Engineer: The target is a DUF4258 domain-containing protein from Chitinophagaceae bacterium: MSSPNNKPDDFNRSATHIIYSKHAHCRMDCRYINEEEVKEILTNGKVNKSKIETDNRGTTFPVEGITQGHHLRIVFAPKGDDAVEVVTCIDLDRDWPCHCN

The starting nanobody, numbered sequentially along its chain, is: QVQLVESGGGLVRTGGSLRLSCAASGSSLSNYLVKWYRQAPGLQREWIATIPPGFPPTYASSVEGRFTGSRENEETVYLYLNNLEPEDTAVYYCEVTLGRSSRSYWGQGTQVTVSS

A model of the two together, with the target as the first chain:
């Protein structure tokens, strides 16, 4: 499936303000993901280009990496010049029991 | 507040084995994520193992197959070190965290020395 030609393949990985949604915080709690791991993935992770999504609200970028044996996908949404929002956090190797709505 | 003590280090010959302990005094570790690190002289601290609640441990490639993490009671997490090599000589530390919390608790470390 081809993406639209003008969609970005990456985003501001140097953003200094990280905003966490309620959904992201819930997932981080049940999956033992802390803010340092999120920042590591933001800085050094690899964008999974096949999972970039765009809708009326904007584009989300799934970034994947391994931090100390923890294999993660963090979904970021750019929010202005120097901020990103964490939309959700996924542990790629474990099915944690999470009850997040 | 969690108080941690690492223990079980010592001097051992190449090919030997040790069991390290990460113990909490008066606290349960059953819901804590536990990580093991080591630091050799002149080198940066190296992550070596993660022992999550409810899942099998994961290991750095340098120790996988030789080191085994274990939860045998609620207050203590163990790291079994087998087939030790001189390159495993280091101070070993455990770190514990809960949920998404950035607050970590650390022990003072335990020295492992592997002689030729």
């Amino acid at each position: 499936m081809s993406s639209p030609n003008n969609k970005p393949d990456d985003f501001n990985r140097s953003a200094t303000h990280i905003i966490y949604s309620k959904h992201a915080h819930c997932r981080m709690d049940c999956r033992y993901i802390n803010e340092e791991e999120v920042k590591e993935i933001l800085t050094n992770g690899k964008v999974n280009k096949s999972k970039i999504e765009t809708d009326n609200r904007g584009t989300t970028f799934p970034v994947e990496g391994i931090t100390q044996g923890h294999h993660l996908r963090i979904v970021f949404a750019p929010k202005g010049d120097d901020a990103v929002e964490v939309v959700t956090c996924i542990d790629l190797d474990r099915d944690w029991p999470c009850h997040c709505n | 507040q969690v108080q941690l003590v690492e223990s079980g280090g010592g001097l051992v010959r190449t090919g030997g084995s040790l069991r390290l302990s990460c113990a909490a005094s008066g606290s349960s570790l059953s819901n804590y994520l536990v990580k093991w690190y080591r630091q050799a002289p002149g080198l940066q601290r190296e992550w070596i193992a993660t022992i999550p609640p409810g899942f099998p441990p994961t290991y750095a490639s340098s120790v996988e197959g030789r080191f085994t993490g274990s939860r045998e009671n609620e207050e203590t997490v163990y790291l079994y070190l087998n087939n030790l090599e001189p390159e495993d000589t280091a101070v070993y530390y455990c770190e514990v965290t809960l949920g998404r919390s950035s607050r970590s608790y650390w022990g003072q470390g335990t020295q492992v020395t592997v002689s030729s």

Analyst: All structures and binding outcomes here are computed predictions, not experimental findings.

Engineer: Round one makes L33Y in the binder's CDR1 and S101G in CDR3. L33 rests against the target's Y32, and S101 grazes its N34. True or false: the variant binds less tightly than the starting sequence.

Analyst: True, predicted binding is far weaker. No reliable pose emerges, and neither change can be blamed alone.

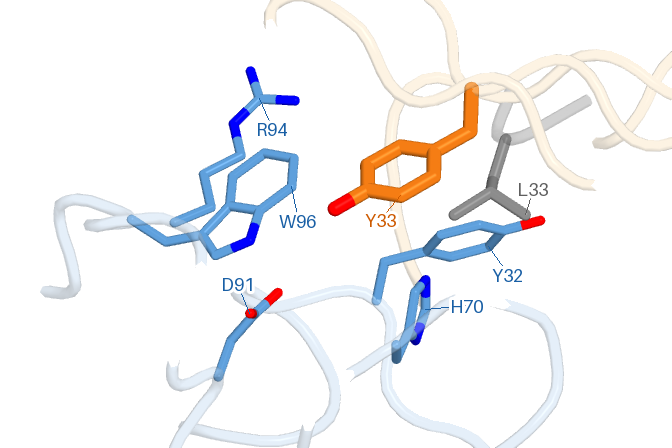
L33Y near target Y32 and W96, with the old side chain gray, the new one orange and target residues blue. These views use one predicted model apiece and draw its polar contacts as dashes; the text follows the consensus of the predictions, so the two can differ.

Engineer: Round two is R100N in CDR3. R100 lies against the target's helical H25, M28 and D29, bonding to D29 through both its backbone and a salt bridge. Might binding be poorer?

Analyst: Yes, poorer binding is expected, with an uncertain pose. Asparagine probably surrenders arginine's reach and charge with nothing to compensate.

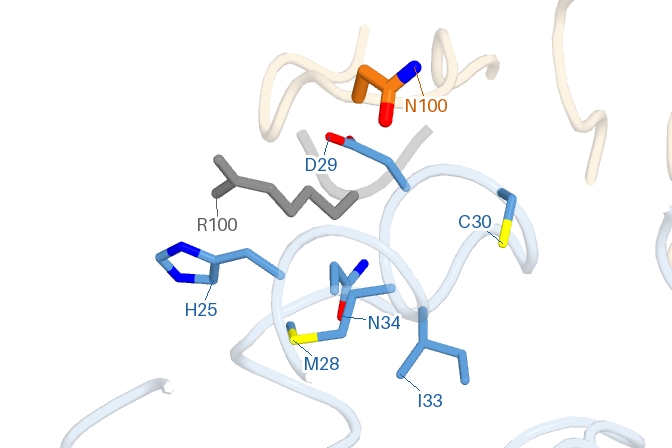
R100N laid onto the earlier pose, near target H25, M28 and D29.

Engineer: Round three combines T58R in CDR2 with G99L and S101Q in CDR3. On the target, T58 brushes G69 and R94, G99 skims M28, D29, Y32 and I33, and S101 grazes N34. Is this deleterious?

Analyst: Yes, severely, by prediction. All three side chains grow, so crowding is plausible, but there is no dependable pose to show it.

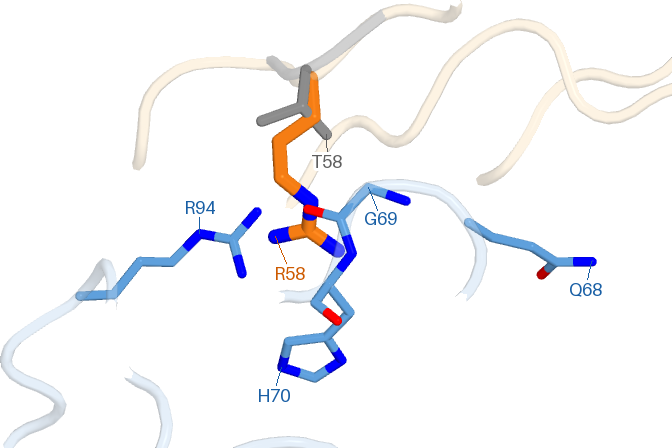
T58R laid onto the earlier pose, near target G69 and R94.

Engineer: Round four is P53H in CDR2, where proline sits against the target's Y32 and W96. What's the verdict?

Analyst: Unfavorable: much weaker predicted binding, and no settled pose. Proline's compact, rigid ring may suit these aromatics better than a larger, polar histidine.

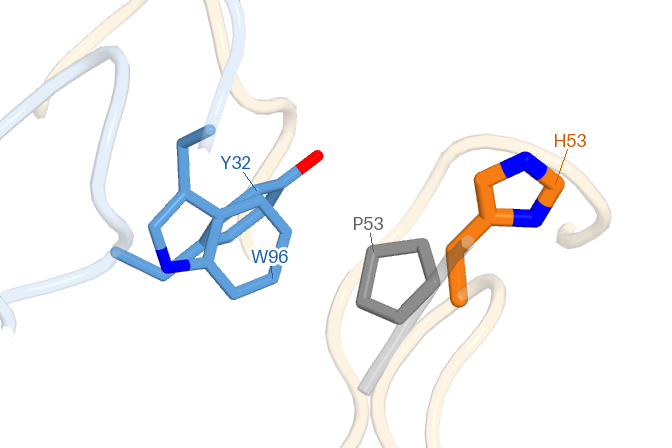
P53H beside target Y32 and W96.

Engineer: Round five is T97R in CDR3. T97 hardly reaches the target's Y32. Explain what this does.

Analyst: It enhances predicted binding, and the variant becomes the parent sequence. R97 hydrogen-bonds to the target's Y32 backbone, lies against N34 and forms a salt bridge with E37. Its length and positive charge likely reach partners that threonine cannot.

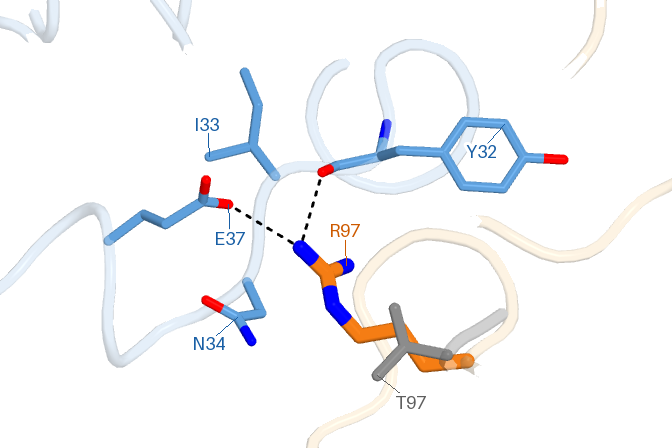
T97R with target Y32, N34 and E37.

Engineer: Round six is S101M, replacing the serine that grazes the target's N34. Keep or toss?

Analyst: Toss; modelled binding worsens. Methionine also just grazes N34, so the contacts don't explain the loss.

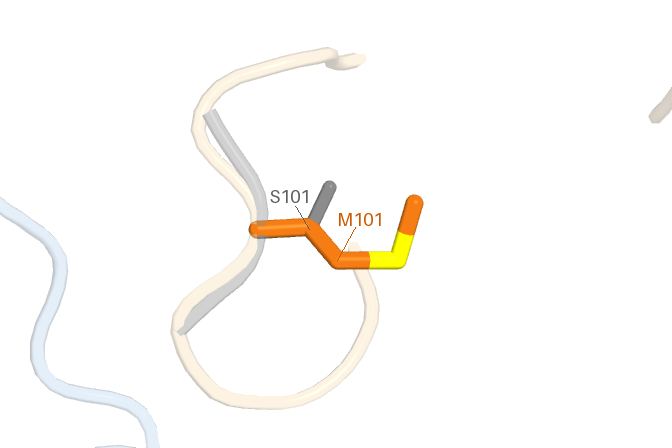
S101M, with no target residue close enough to be drawn.

Engineer: Round seven combines F55Y in CDR2 with R100G and S101M. F55 leans on the target's R94 and W96, R100 covers its H25, M28 and D29, and S101 is near its N34. True or false: this binds less tightly than the parent sequence.

Analyst: False; it is predicted to bind more tightly, and all three carry forward. Y55 keeps its packing and adds a hydrogen bond to the target's D95 backbone. G100 bonds to target D29 through its backbone. M101 now covers target H25, M28, D29 and E35, with its own backbone bond to D29. Meanwhile, R97 loses its bonds to target Y32 and E37.

Since S101M alone hurts the prediction, removing the neighboring arginine may free the helix surface for methionine. No change is isolated as the cause, though.

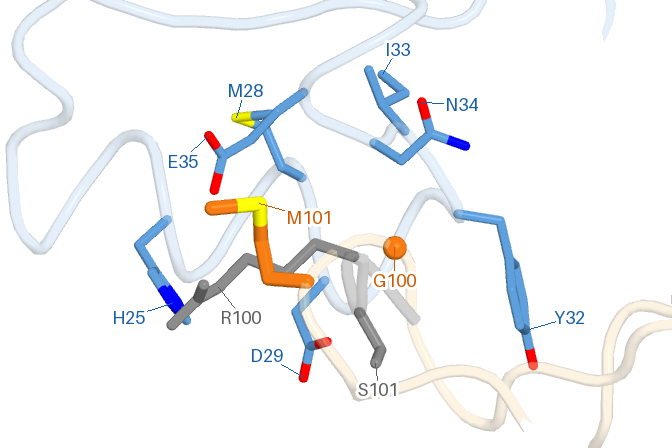
R100G and S101M with target H25, M28, D29 and E35.

Engineer: Round eight is G100D, replacing the glycine whose backbone bonds to the target's D29. Might binding be poorer?

Analyst: Yes, far poorer binding is expected. D100 scarcely meets D29, and M101 loses its hold on target M28 and its backbone bond to D29. Repulsion between the aspartates may displace the loop, outweighing gains such as a salt bridge from R97 to D29.

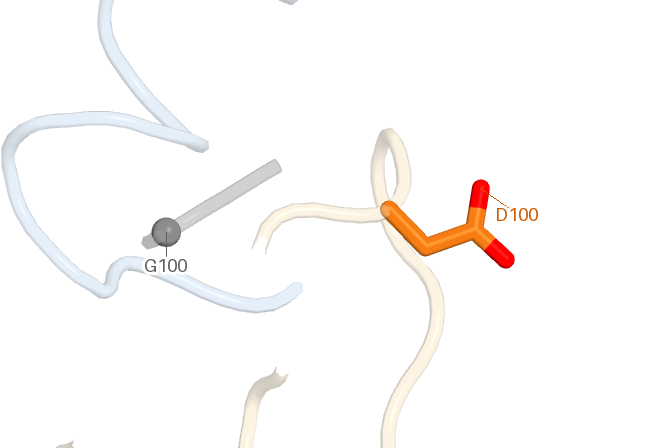
G100D with the old binder laid onto the new pose and no target residue close enough to be drawn.

Engineer: Round nine pairs P53T with T58R. P53 contacts the target's Y32 and W96, and T58 now rests on its G69. Is this deleterious?

Analyst: Yes, the predicted loss is large, with no trustworthy pose. Losing proline's ring or putting arginine near the target's positive R94 could each contribute.

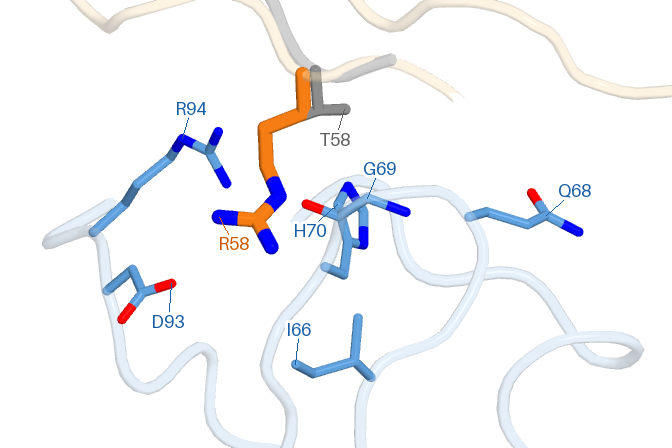
T58R near target G69 and R94.

Engineer: Round ten is G99H with G100T. G99 brushes the target's D29 and Y32, while G100 bonds to D29. What's the verdict?

Analyst: Unfavorable: much weaker computed binding. H99 finds target C30 and Y32, but T100 has no lasting contact, and M101 slips off target M28 and E35. The loop may need glycine's flexibility to lie against the helix.

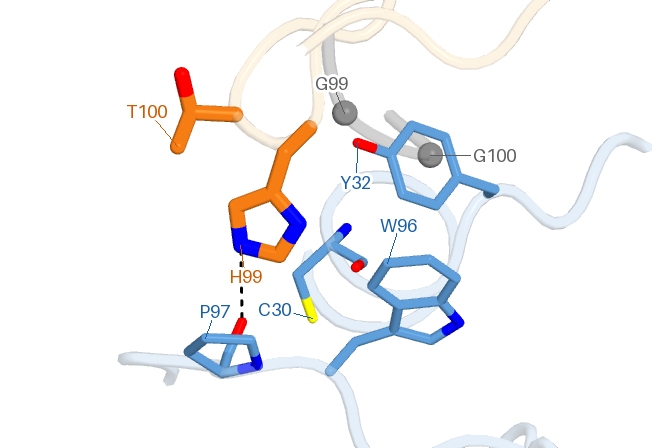
G99H and G100T near target C30 and Y32, with the old binder laid onto the new pose.

Engineer: Round eleven combines P53H with L98A in CDR3. P53 sits on the target's Y32 and W96, and L98 only skims Y32. Explain the effect.

Analyst: It greatly impairs predicted binding. H53 hydrogen-bonds to Y32 and touches W96, while A98 brushes target D29 and Y32. R97 gains a salt bridge to D29, but the binder's N31 loses its backbone bond to Y32, and M101 leaves target H25 and M28. Given round four, histidine is the likelier cause.

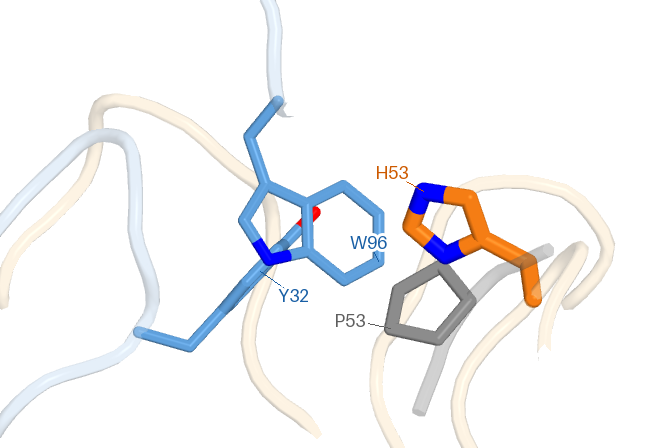
P53H with target Y32 and W96.

Engineer: Round twelve is L98Y with M101H. L98 skims the target's Y32, and M101 spans its H25, M28, D29 and E35. Keep or toss?

Analyst: Toss; modelled binding falls sharply. Y98 makes no stable contact. H101 touches H25 and hydrogen-bonds to D29 but misses M28 and E35. A rigid polar ring may fit this surface less well than flexible methionine, though tyrosine could share the blame.

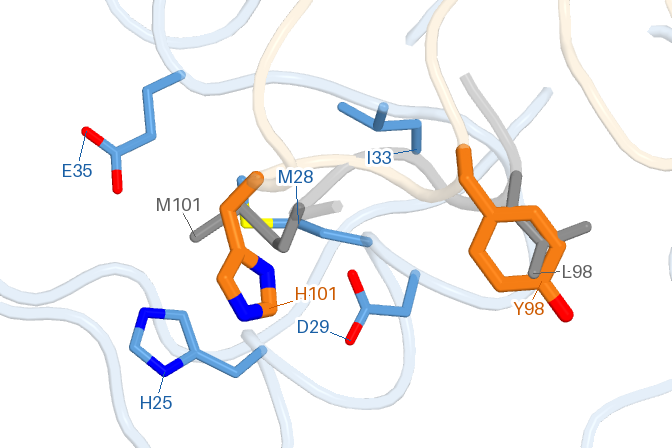
M101H and L98Y near target H25, M28, D29 and E35.

Engineer: Round thirteen makes G99E and G100A, replacing the glycines that respectively brush and bond to the target's D29. True or false: this binds less tightly.

Analyst: True, far less tightly by prediction, and the pose is unresolved. An acid near D29 and a stiffer loop are both possible reasons.

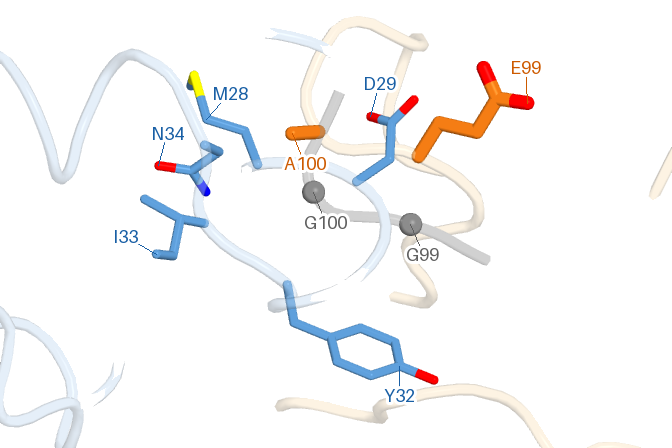
G100A and G99E near target M28, D29 and Y32.

Engineer: Round fourteen pairs L33M with R103P in CDR3. L33 rests on the target's Y32, and R103 has no persistent target contact. Might binding be poorer?

Analyst: No; it should bind better, by prediction, and this becomes the parent sequence. M33 still rests on Y32, and P103 makes no steady contact either. In CDR2, T50 gains a hydrogen bond to the target's Q68 backbone, and P52 gains contact with its R94. Methionine may fit more easily, or proline may steady CDR3, but the two effects can't be separated.

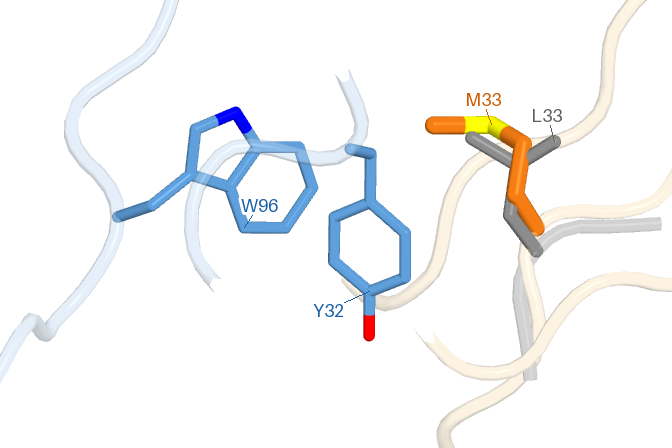
L33M beside target Y32 and W96.

Engineer: Round fifteen is L98P with G100A. L98 skims the target's Y32, and G100's backbone bonds to its D29. Is this deleterious?

Analyst: Yes, predicted binding weakens. P98 has no lasting contact. A100 touches target M28 and D29, keeping a backbone bond to D29. M101 gains target Y20, but both M101 and the binder's S102 let go of D29, suggesting a shifted loop.

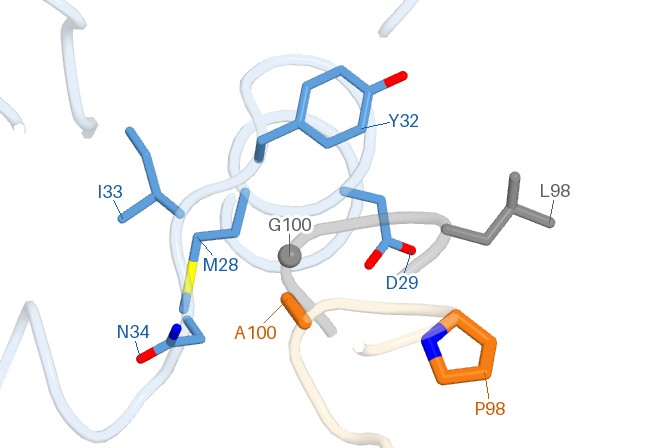
G100A and L98P near target M28, D29 and Y32.

Engineer: Round sixteen is T58S, at the threonine resting on the target's G69. What's the verdict?

Analyst: Indifferent: no real predicted change, so the parent sequence stays. Serine keeps that contact and adds a hydrogen bond to G69's backbone. Either small side chain seems to fit.

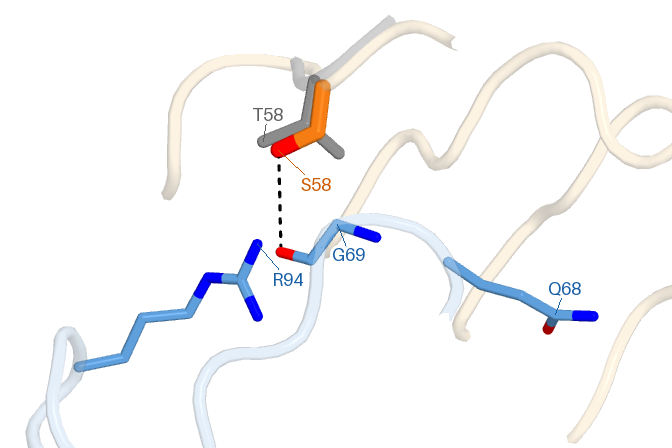
T58S near target Q68, G69 and R94.

Engineer: Round seventeen combines P52A, R97V and S102D. On the target, P52 touches R94 and W96, R97 lies against N34, and S102 hydrogen-bonds to D29. Explain the effect.

Analyst: It strongly impairs predicted binding. A52 retains its contacts and V97 moves to target Y32, but D102 puts a negative charge beside D29. G100 trades its D29 bonds for one to target I33, and P53 loses Y32. Repulsion is plausible, though not isolated.

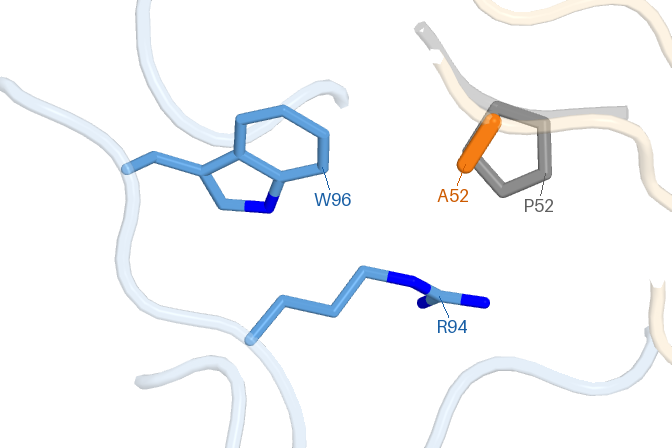
P52A with target R94 and W96.

Engineer: Which design is best overall, and what does this target want?

Analyst: The best comes from round fourteen and carries L33M, F55Y, T97R, R100G, S101M and R103P. It has a confidently modelled interface and far better predicted binding than the start: QVQLVESGGGLVRTGGSLRLSCAASGSSLSNYMVKWYRQAPGLQREWIATIPPGYPPTYASSVEGRFTGSRENEETVYLYLNNLEPEDTAVYYCEVRLGGMSPSYWGQGTQVTVSS

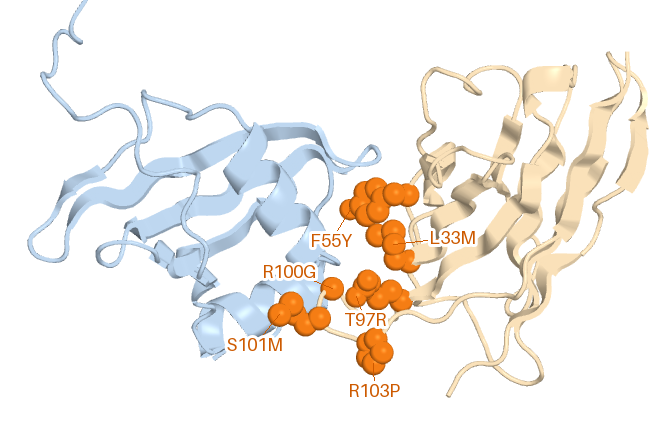
The final complex, with the target pale blue, the binder pale orange and side chains that differ from the start as orange spheres.

Analyst: The predictions favor covering the target's Y32, R94 and W96 with nonpolar and aromatic side chains: the binder's M33, P52, P53 and Y55. The binder's K35, Y37, W47 and T50 hold the target's Q68 and G69, with K35 also pairing with its E37, and a small hydroxyl side chain suits position 58. In CDR3, they favor a long arginine at 97 and glycine at 100 together with methionine at 101, letting the backbone and S102 bond to the target's D29 while methionine covers the helix.

They argue against replacing P53 or putting acids near the target's D29. Bulk at binder positions 58 and 99 also looks risky, although that evidence comes only from combined changes.